Changing an antibody Fv against a grass endonuclease/exonuclease/phosphatase domain-containing protein

The target is an endonuclease/exonuclease/phosphatase domain-containing protein from Poaceae.

Target sequence (its residues carry no prefix): MKGIFWNSRGLKDLPKRRFLAEASLEHRLDFIALSETGRDNFAPQFLSSLAGGVDFDWHCLPPRGRSGGILLGVRCDSLEVRSVVMGDFAVKFRVRSKVDGFNWALVAVYGAAQPELKPEFLADLVWICGSEQLPILVGGDFNIIRRREEKNNDNFDGRWSFMFNTIIESLDLREIELSGRKFTWA

Starting Fv (heavy chain H: and light chain L:, each numbered sequentially): VH: QVQLVQSGSELKKPGASVKVSCKASGYTFTGFVINWVRQAPGQGLEWMGWINASTGKPTYAQGFTGRFVFSLDTSVSTAYLQISSLKAEDTAVYYCARSRFYKFGDYAVFIPMDVWGQGTTVTVSS VL: DIQMTQSPSTLSASVGDRVTITCRASQSIRRFLAWYQQKPGKAPKLLIYKADYLESGVPSRFSGSGSGTEFTLTISSLQPDDFATYYCQQLDSAPLTFGQGTKLEIK

Co-folded model of the target and the binder:
């Protein structure tokens, strides 16, 4: 099982789309999760090109504001989408592996950049992940600075890092090193 | 098989007391709060407050701070609503319902009630 | 306290109809709204949370929308099992107030 979580920063750029398609074919990706897509709909031919012509089941969360959006797809010959939940800042698929019948949940997130919307993003995480009884994988752009060494000094707000870390602990989630596919059980 | 099972219906006279139980099963009781919701005959739902199953701290809505007492026995995963000095207007169905909230700093996220007890009818008549 | 007002109080409709129930908050509750269904003699059942997230096992004919102060619950094609009373609840701040309810009756 292989997948990618990628902050695309828009999908207008043809070399970027070509890179994604090549990576998808080379690594035989089973899922693709794109954040900051900048669009609310996509033509079928466009979606097909993102996966190098391989048949994917795609769902789009429209942008919140000018720069948001999530596009989540799974390879149809690997995964069956059993249900979709569209949150404000996240998309959750409940999927079944066609290889072994294993049921799990895939969540793509795009955290709010605006401080006034961060509570709604944290609520999405809590609701979407906390109510899920299946093994769950969460990825994407959380848009939260977790450590002080990352801040631009005058703008670090430890309040958001504390809230985020509290939620991670409350949901019993673990950080996974990016080197290949992994699953997280509750 | 997460469920909340409430005690049976009660018929009381004005001035008496009643204690409604709400027994939880199928989940970790101390990870949640127990809400109490009142529904008078032919009326809508009214949030009375909750009790935090991990701390034992009750929170009461305005109007429920006197004669209404929430309590717990965590050894048997049970929440209680006690109403003293019963009045005719206390006639209602009383529901318990589990939920959660997360508080971090100045912010709170309130999760809706996903599991409800079957309700306990309390009738107060002379 | 945040007051929640539902409209209409009673709605008569036929099987197959598209019905819409409105819930209005006295101040912004952002998207922190839940919808519940209650049948006579039964406890309420959670349908929708955070304005438009469908609870597991709820039929797709149910949908929610809205933010701020105005919210709707829609049933796209009414079924016999859908005749019930519907309540909204705000979850932005305690006290976690309910709307007064909308009774959906068979015509």
């Amino acid at each position: 099982m292989k997948g990618i979580f990628w902050n695309s920063r828009g999908l207008k750029d043809l070399p970027k789309r070509r890179f994604l398609a090549e990576a998808s074919l080379e690594h035989r990706l089973d899922f693709i999760a794109l954040s900051e897509t900048g669009r609310d709909n996509f033509a079928p031919q466009f979606l097909s090109s993102l996966a190098g012509g391989v048949d994917f089941d795609w769902h789009c969360l429209p942008p919140r504001g000018r720069s948001g959006g999530i596009l989540l797809g799974v390879r149809c010959d690997s995964l069956e989408v059993r249900s979709v939940v569209m949150g404000d800042f996240a998309v959750k698929f409940r999927v079944r592996s066609k290889v072994d019948g294993f049921n799990w949940a895939l969540v793509a997130v795009y955290g709010a950049a605006q401080p006034e919307l961060k509570p709604e993003f944290l609520a999405d995480l809590v609701w979407i992940c906390g109510s899920e009884q299946l093994p769950i994988l969460v990825g994407g752009d959380f848009n939260i600075i977790r450590r002080r060494e990352e801040k631009n000094n005058d703008n670090f707000d430890g309040r958001w890092s504390f809230m985020f870390n509290t939620i991670i602990e409350s949901l019993d989630l673990r950080e996974i090193e990016l080197s290949g596919r992994k699953f997280t059980w509750a | 098989q997460v469920q909340l099972v409430q005690s049976g219906s009660e018929l009381k006279k004005p001035g008496a007391s009643v204690k409604v139980s709400c027994k939880a099963s199928g989940y970790t009781f101390t990870g949640f709060v127990i809400n109490w919701v009142r529904q008078a005959p032919g009326q809508g739902l009214e949030w009375m407050g909750w009790i935090n199953a991990s701390t034992g701290k009750p929170t009461y809505a305005q109007g429920f701070t006197g004669r209404f007492v929430f309590s717990l026995d965590t050894s048997v995963s049970t929440a209680y609503l006690q109403i003293s000095s019963l009045k005719a207007e206390d006639t209602a169905v009383y529901y318990c319902a589990r939920s959660r909230f997360y508080k971090f700093g100045d912010y709170a996220v309130f999760i809706p009630m996903d599991v409800w007890g079957q309700g306990t009818t309390v009738t107060v008549s002379s | 306290d945040i007051q929640m007002t539902q409209s209409p109080s009673t709605l008569s409709a036929s099987v197959g109809d598209r019905v819409t129930i409105t819930c209005r908050a006295s101040q912004s509750i952002r998207r922190f709204l839940a919808w519940y269904q209650q049948k006579p003699g039964k406890a309420p059942k959670l349908l929708i949370y955070k304005a438009d997230y469908l609870e597991s096992g709820v039929p797709s004919r149910f949908s929610g929308s809205g933010s701020g102060t105005e919210f709707t619950l829609t049933i796209s094609s009414l079924q016999p099992d859908d005749f019930a009373t519907y309540y909204c609840q705000q979850l932005d701040s305690a006290p976690l107030t309910f709307g007064q309810g909308t009774k959906l009756e068979i015509k």

Every structure and effect described here comes from a computed prediction, not a measurement.

1. What does H:Y107L do to a CDR-H3 tyrosine that rests on the target's Pro119, Trp160 and Met163? Result: The modelled interaction is about as strong as before, so the starting design remains the template. The pose shifts, and leucine touches Leu122 instead. New contacts from H:Tyr102 to Leu171 and from H:Phe104 to Thr166 and Ser170 may offset the losses.

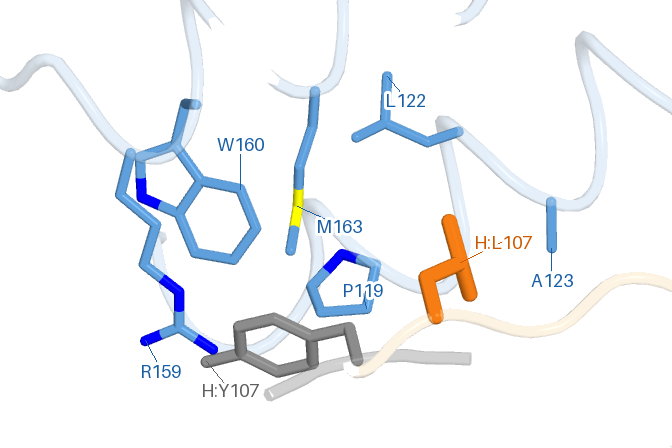
H:Y107L near Pro119, Leu122, Trp160 and Met163, with the old side chain gray, the new one orange and target residues blue. These views use one predicted model apiece and draw its polar contacts as dashes; some don't hold up in repeat predictions, and the text doesn't count them.

2. How does H:I111L fare together with L:L54V? H:Ile111 lies against Val126 and Trp127, while L:Leu54 in CDR-L2 has no lasting target contact. Result: The modelled interface improves greatly, and this mutant becomes the template. H:Leu111 keeps the same partners, L:Val54 stays clear of the target, and H:Phe104 trades Phe162 for Thr166. These small differences do not explain the gain, and neither change can be credited alone.

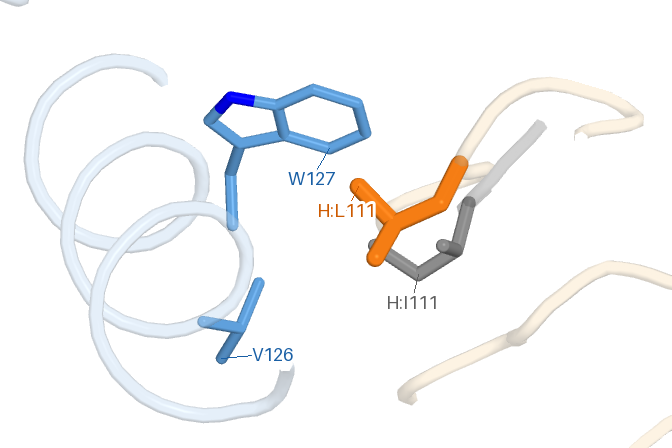
H:I111L beside Val126 and Trp127.

3. What follows from H:Y107F with H:V109I? H:Tyr107 touches Pro119, Trp160 and Met163 and hydrogen-bonds to Arg159, while H:Val109 meets Ala123. Result: The modelled interaction gets weaker, and the template stands. H:Phe107 retains only Met163, and H:Ile109 adds Leu122. Lost contacts at H:107 or crowding by isoleucine could be responsible, though the earlier leucine mutant suggests that the tyrosine hydroxyl is not essential.

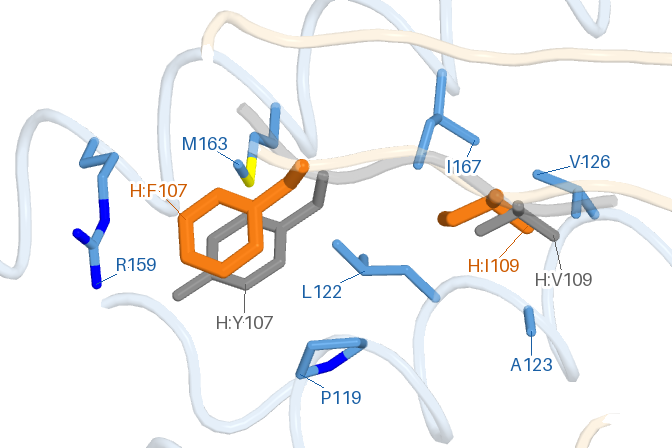
H:Y107F and H:V109I near Pro119, Leu122, Ala123, Arg159 and Met163.

4. What is the effect of L:R31Y in CDR-L1, where arginine forms a salt bridge with Asp88 but also lies near the like-charged Arg64? Result: The modelled interface deteriorates sharply, and the change is dropped. The mutant has no reliable placement on the target. Neutral tyrosine cannot form the salt bridge, which probably matters more than any repulsion from Arg64.

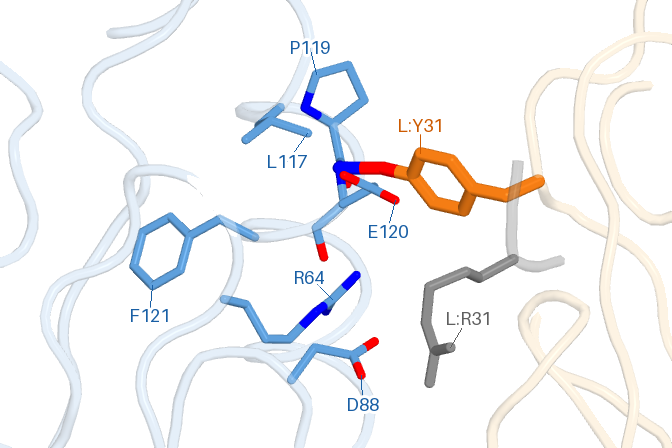
L:R31Y near Arg64, Asp88 and Glu120.

5. How do H:F104I and L:Y53A act together? H:Phe104 sits on Met163, Thr166 and Ile167. L:Tyr53 touches Gly87, Asp88, Asp124 and Trp127, hydrogen-bonding to both aspartates and the Asp88 backbone. Result: The modelled interaction gets much weaker, so neither change is kept. The binding position becomes uncertain. Alanine offers neither tyrosine's ring nor its hydroxyl, making it a likely cause, but the two changes are not separated.

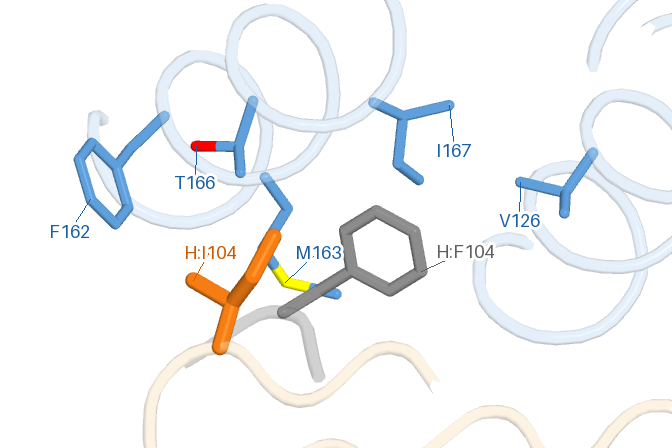
H:F104I near Met163, Thr166 and Ile167.

6. What about H:F104L with L:D52S? The phenylalanine covers Met163, Thr166 and Ile167, and L:Asp52 sits near another negative charge, Asp88. Result: The modelled interface holds roughly level, leaving the template in place. In a shifted pose, H:Leu104 meets Ala123, Val126 and Ile167, while L:Ser52 makes no persistent contact. H:Val109 gains Val126 and Trp127, but H:Tyr107 loses Met163, so gains and losses may cancel.

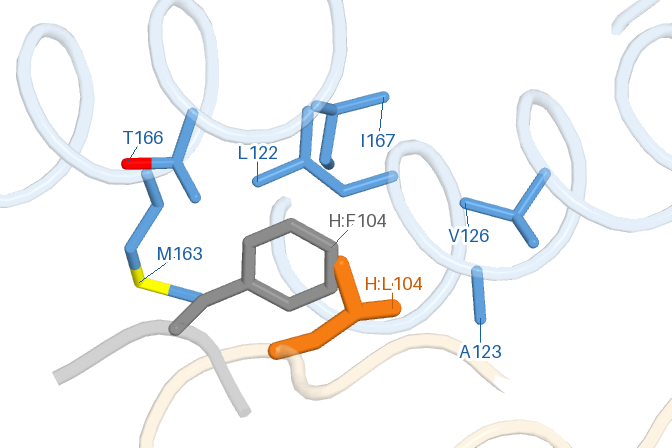
H:F104L among Ala123, Val126, Met163 and Ile167.

7. What happens when H:F104L comes with L:R30K and L:F32A? H:Phe104 again starts on Met163, Thr166 and Ile167. L:Arg30 only grazes Glu116, Pro119 and Glu120, and L:Phe32 touches Glu120 and Ala123. Result: Little changes in the strength of the modelled interaction, and the template stays. The binder shifts, placing H:Leu104 on Leu122, Ala123 and Ile167 and L:Ala32 on Trp127, with L:Lys30 unengaged. This largely nonpolar surface seems to accept more than one packing arrangement.

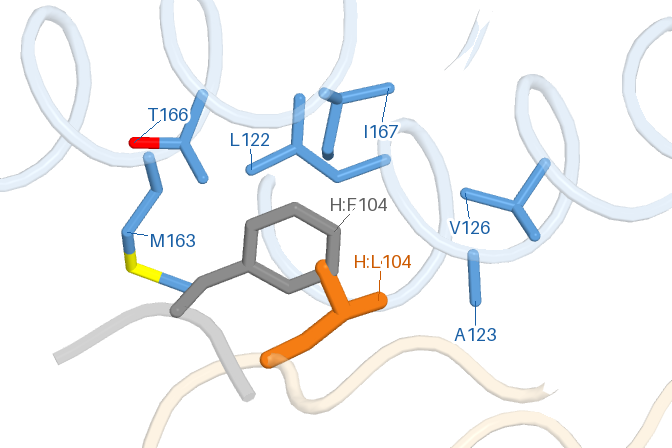
H:F104L among Leu122, Ala123, Met163 and Ile167.

8. What does H:Y102F do by removing the hydroxyl from a ring that touches Val126 and Ser170? Result: The modelled interaction gets stronger, giving a new template. The pose shifts and the ring adds Gly130 and Leu171. H:Arg100 hydrogen-bonds to the Ser170 backbone and H:Val109 gains Val126 and Trp127, although L:Phe32 leaves Glu120 and Ala123. A nonpolar side chain probably settles more easily here, with no hydroxyl to strip of water.

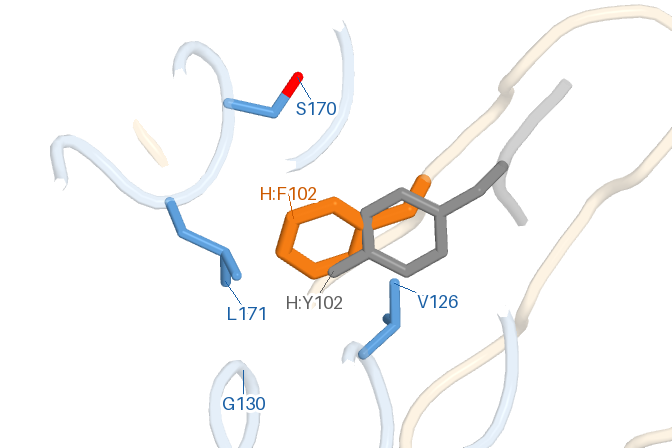
H:Y102F near Val126, Gly130, Ser170 and Leu171.

9. What comes of combining H:F104W, H:Y107A and L:Y53E? H:Phe104 now contacts Leu122, Ala123, Met163, Thr166 and Ile167, and H:Tyr107 touches Pro119 and Met163. L:Tyr53 lies on Val85, Gly87 and Ile128, hydrogen-bonding to Asp124 and the Asp88 backbone. Result: A large deterioration of the modelled interface rules this mutant out. No dependable pose emerges. Tryptophan may be too bulky, alanine removes packing, and glutamate brings negative charge toward two aspartates. Any of these could contribute.

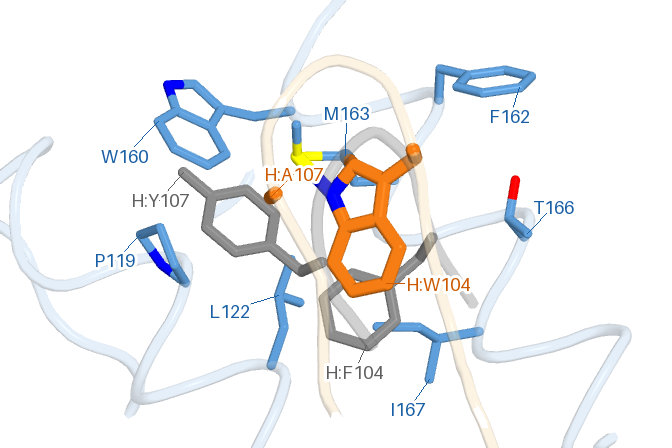
H:F104W and H:Y107A near Pro119, Leu122, Met163 and Ile167.

10. How does H:F104I fare alongside L:E55Q? H:Phe104 spans Leu122, Ala123, Met163, Thr166 and Ile167, while L:Glu55 has no regular partner. Result: The modelled interface improves, and both changes enter the template. H:Ile104 contacts Pro119, Leu122, Ala123 and Ile167. L:Gln55 hydrogen-bonds to the Ser131 backbone, and the L:Val54 backbone bonds to Arg94. Glutamine's amide can donate a hydrogen bond where glutamate cannot, which may help, though its effect is not isolated. Isoleucine's tolerance here also points toward L:Y53A as the problem in mutant 5.

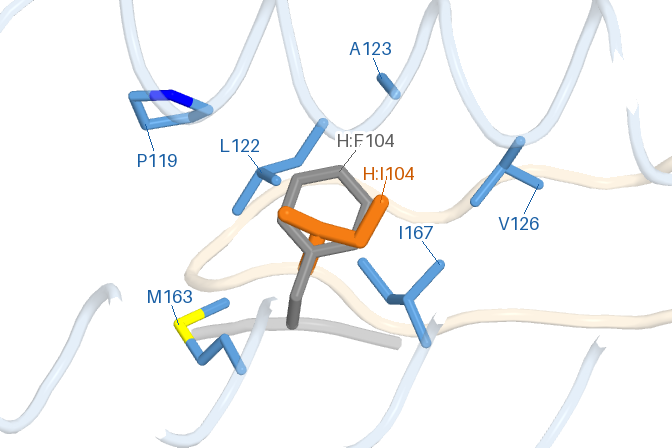
H:F104I near Pro119, Leu122, Ala123 and Ile167, with the old binder overlaid on the new pose.

11. What do H:P112S and L:Y49Q bring? H:Pro112 brushes Trp127 and Ser131, and the framework residue L:Tyr49 lies against Trp127. Result: The modelled interaction gets far weaker, and the template is retained. H:Ser112 still skims Trp127 and L:Gln49 still touches it, but H:Val109 and L:Phe32 lose it, and H:Ile104 loses Ala123. Giving up proline's rigidity, tyrosine's ring or both may loosen the packing around this tryptophan.

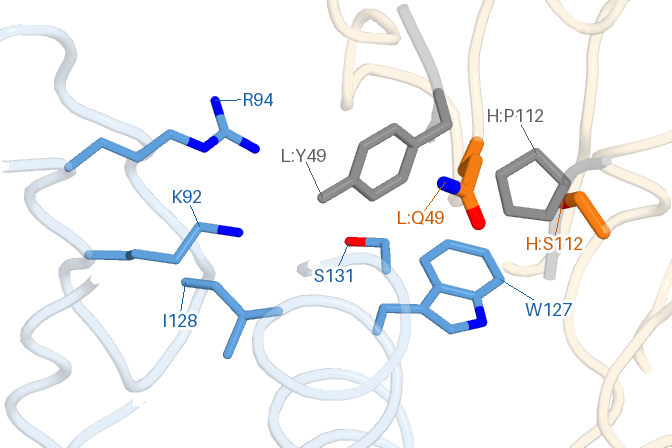
L:Y49Q and H:P112S near Lys92, Trp127 and Ser131.

12. What does L:S56I do at a CDR-L2 position that touches Arg94? Result: The modelled interface is essentially unchanged, and serine stays. Isoleucine keeps Arg94 and also reaches Leu134. The extra contact probably lies too near the exposed rim to add much.

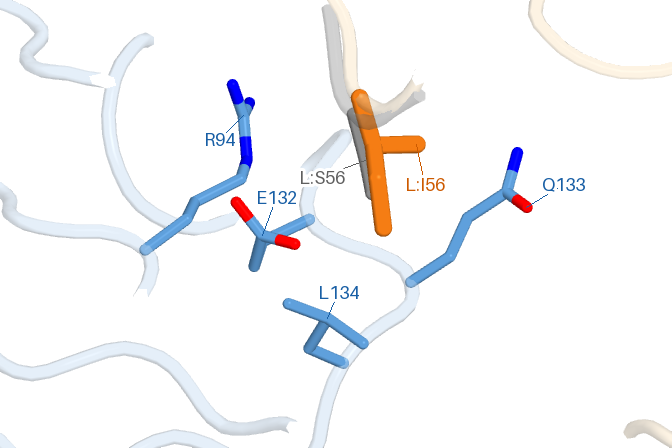
L:S56I near Arg94 and Leu134.

13. How does the pair H:F102R and H:I104T behave? H:Phe102 rests on Val126, Ser170 and Leu171, and H:Ile104 on Pro119, Leu122, Ala123 and Ile167. Result: The modelled interface deteriorates greatly, so both are discarded. The prediction cannot place the binder with confidence. A charge and a hydroxyl probably suit these mostly hydrophobic helix faces poorly, though their separate costs are unknown.

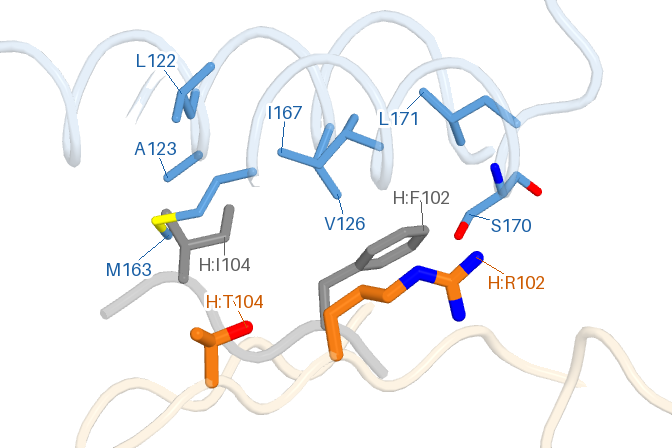
H:F102R and H:I104T near Leu122, Val126, Ile167 and Leu171, with the mutant overlaid on the template's pose.

14. What follows from H:R100N with L:R31Y? H:Arg100 hydrogen-bonds to the Ser170 backbone, and L:Arg31 pairs with Asp88. Result: Here the modelled interaction gets much weaker, and the template remains. No trustworthy pose is found. The shorter asparagine may not reach Ser170, but L:R31Y alone had a similar effect in mutant 4, so this says little about H:100.

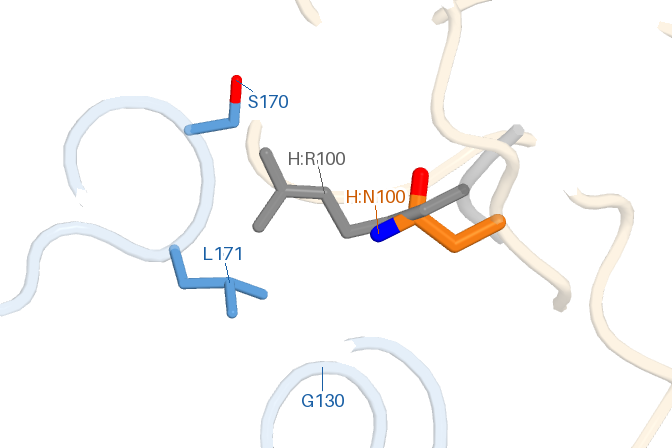
H:R100N near Gly130, Ser170 and Leu171.

15. What does H:F102V do in place of the ring on Val126, Ser170 and Leu171? Result: The modelled interaction stays at about the same strength, and the template keeps phenylalanine. Valine touches only Val126, while new hydrogen bonds link H:Arg100 to the Gly130 backbone and L:Tyr49 to Lys92. Nonpolar character appears to matter more here than size.

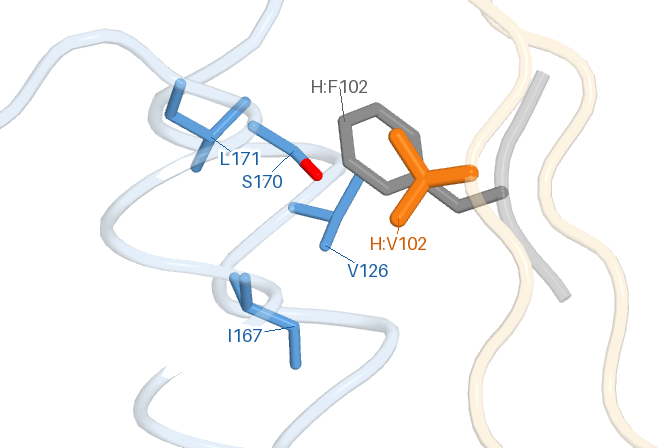
H:F102V near Val126, Ser170 and Leu171.

16. How do H:F102Y, H:P112E and L:Y53K combine? H:Phe102 contacts Val126, Ser170 and Leu171, and H:Pro112 lightly touches Trp127 and Ser131. L:Tyr53 lies on Val85, Gly87, Trp127 and Ile128, bonding to Asp124 and the Asp88 backbone. Result: The modelled interface deteriorates severely, and none is carried forward. The pose is left unresolved. The mutant reverses a helpful change and puts two charges near Trp127. Lysine might complement the aspartates, but probably cannot replace tyrosine's packing. The individual effects are unknown.

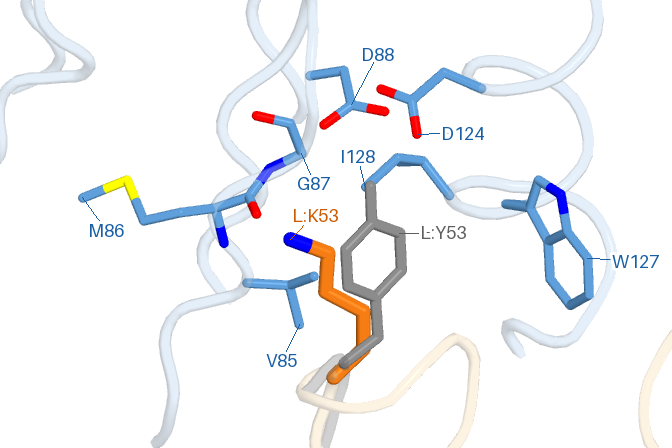
L:Y53K near Val85, Asp88, Asp124 and Trp127, with the mutant overlaid on the template's pose.

17. What happens with H:F102V, H:I104F and L:D52S together? H:Phe102 touches Val126, Ser170 and Leu171, H:Ile104 touches Pro119, Leu122, Ala123 and Ile167, and L:Asp52 has no stable contact. Result: The modelled interaction gets stronger, and this mutant becomes the template. H:Val102 meets Val126 and Ser170, while H:Phe104 exchanges Pro119 for Met163 and Thr166. H:Tyr107 regains Met163, H:Pro112 settles on Ser131, and L:Tyr49 bonds to Lys92. L:Ser52 remains free. A small residue at H:102 may pair well with a ring at H:104, and removing a negative charge may help, but no single change can take the credit.

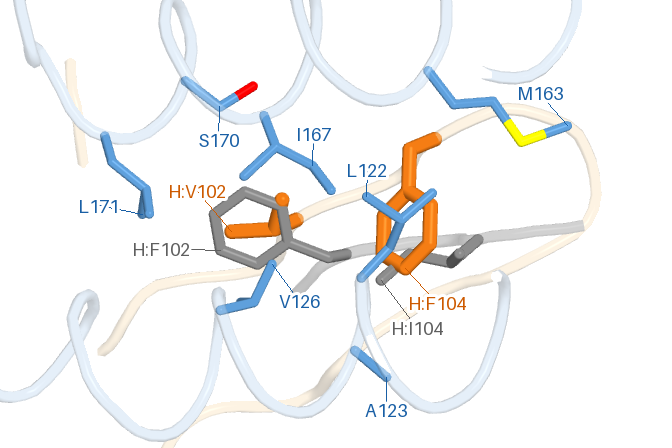
H:I104F and H:F102V near Leu122, Val126, Met163, Ile167 and Ser170.

Mutant 17 is the best design overall, with a confidently modelled interface that is much improved over the start. It carries H:Y102V, H:I111L, L:D52S, L:L54V and L:E55Q.

Final Fv: VH: QVQLVQSGSELKKPGASVKVSCKASGYTFTGFVINWVRQAPGQGLEWMGWINASTGKPTYAQGFTGRFVFSLDTSVSTAYLQISSLKAEDTAVYYCARSRFVKFGDYAVFLPMDVWGQGTTVTVSS VL: DIQMTQSPSTLSASVGDRVTITCRASQSIRRFLAWYQQKPGKAPKLLIYKASYVQSGVPSRFSGSGSGTEFTLTISSLQPDDFATYYCQQLDSAPLTFGQGTKLEIK

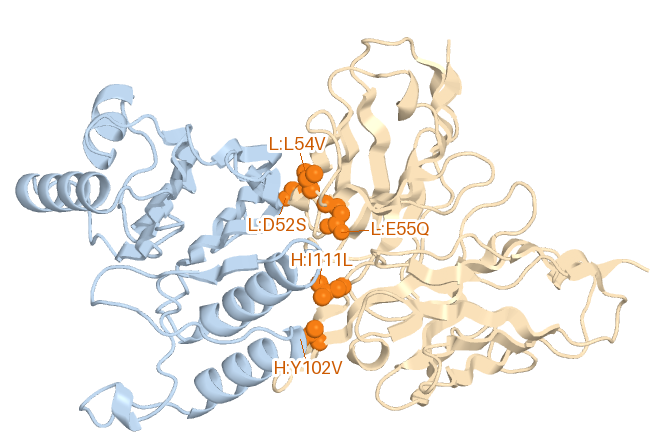
The final complex, with the target pale blue, the binder pale orange and side chains that differ from the start as orange spheres.

The predictions favor a hydrophobic CDR-H3 across the target's helical surface from Leu122 to Trp127 and from Met163 to Leu171. That means phenylalanine or valine at H:102, and phenylalanine, isoleucine or leucine at H:104. In the best model, H:Val109, H:Leu111, H:Pro112, L:Phe32, L:Tyr49 and L:Tyr53 surround Trp127.

Beside this patch, the predictions favor positive and hydrogen-bonding partners for the target's aspartates. L:Arg31 pairs with Asp88, L:Lys50 pairs with Asp88 and Asp124, and L:Tyr53 combines packing with hydrogen bonds. Neutral L:Gln55 adds a bond to the Ser131 backbone, while extra bulk at L:56 brings little.

The clearest thing to avoid is losing the L:Arg31 salt bridge. The predictions also disfavor replacing L:Tyr53, putting arginine and threonine at H:102 and H:104, and making H:112 or L:49 polar and flexible, although that evidence comes from combined changes.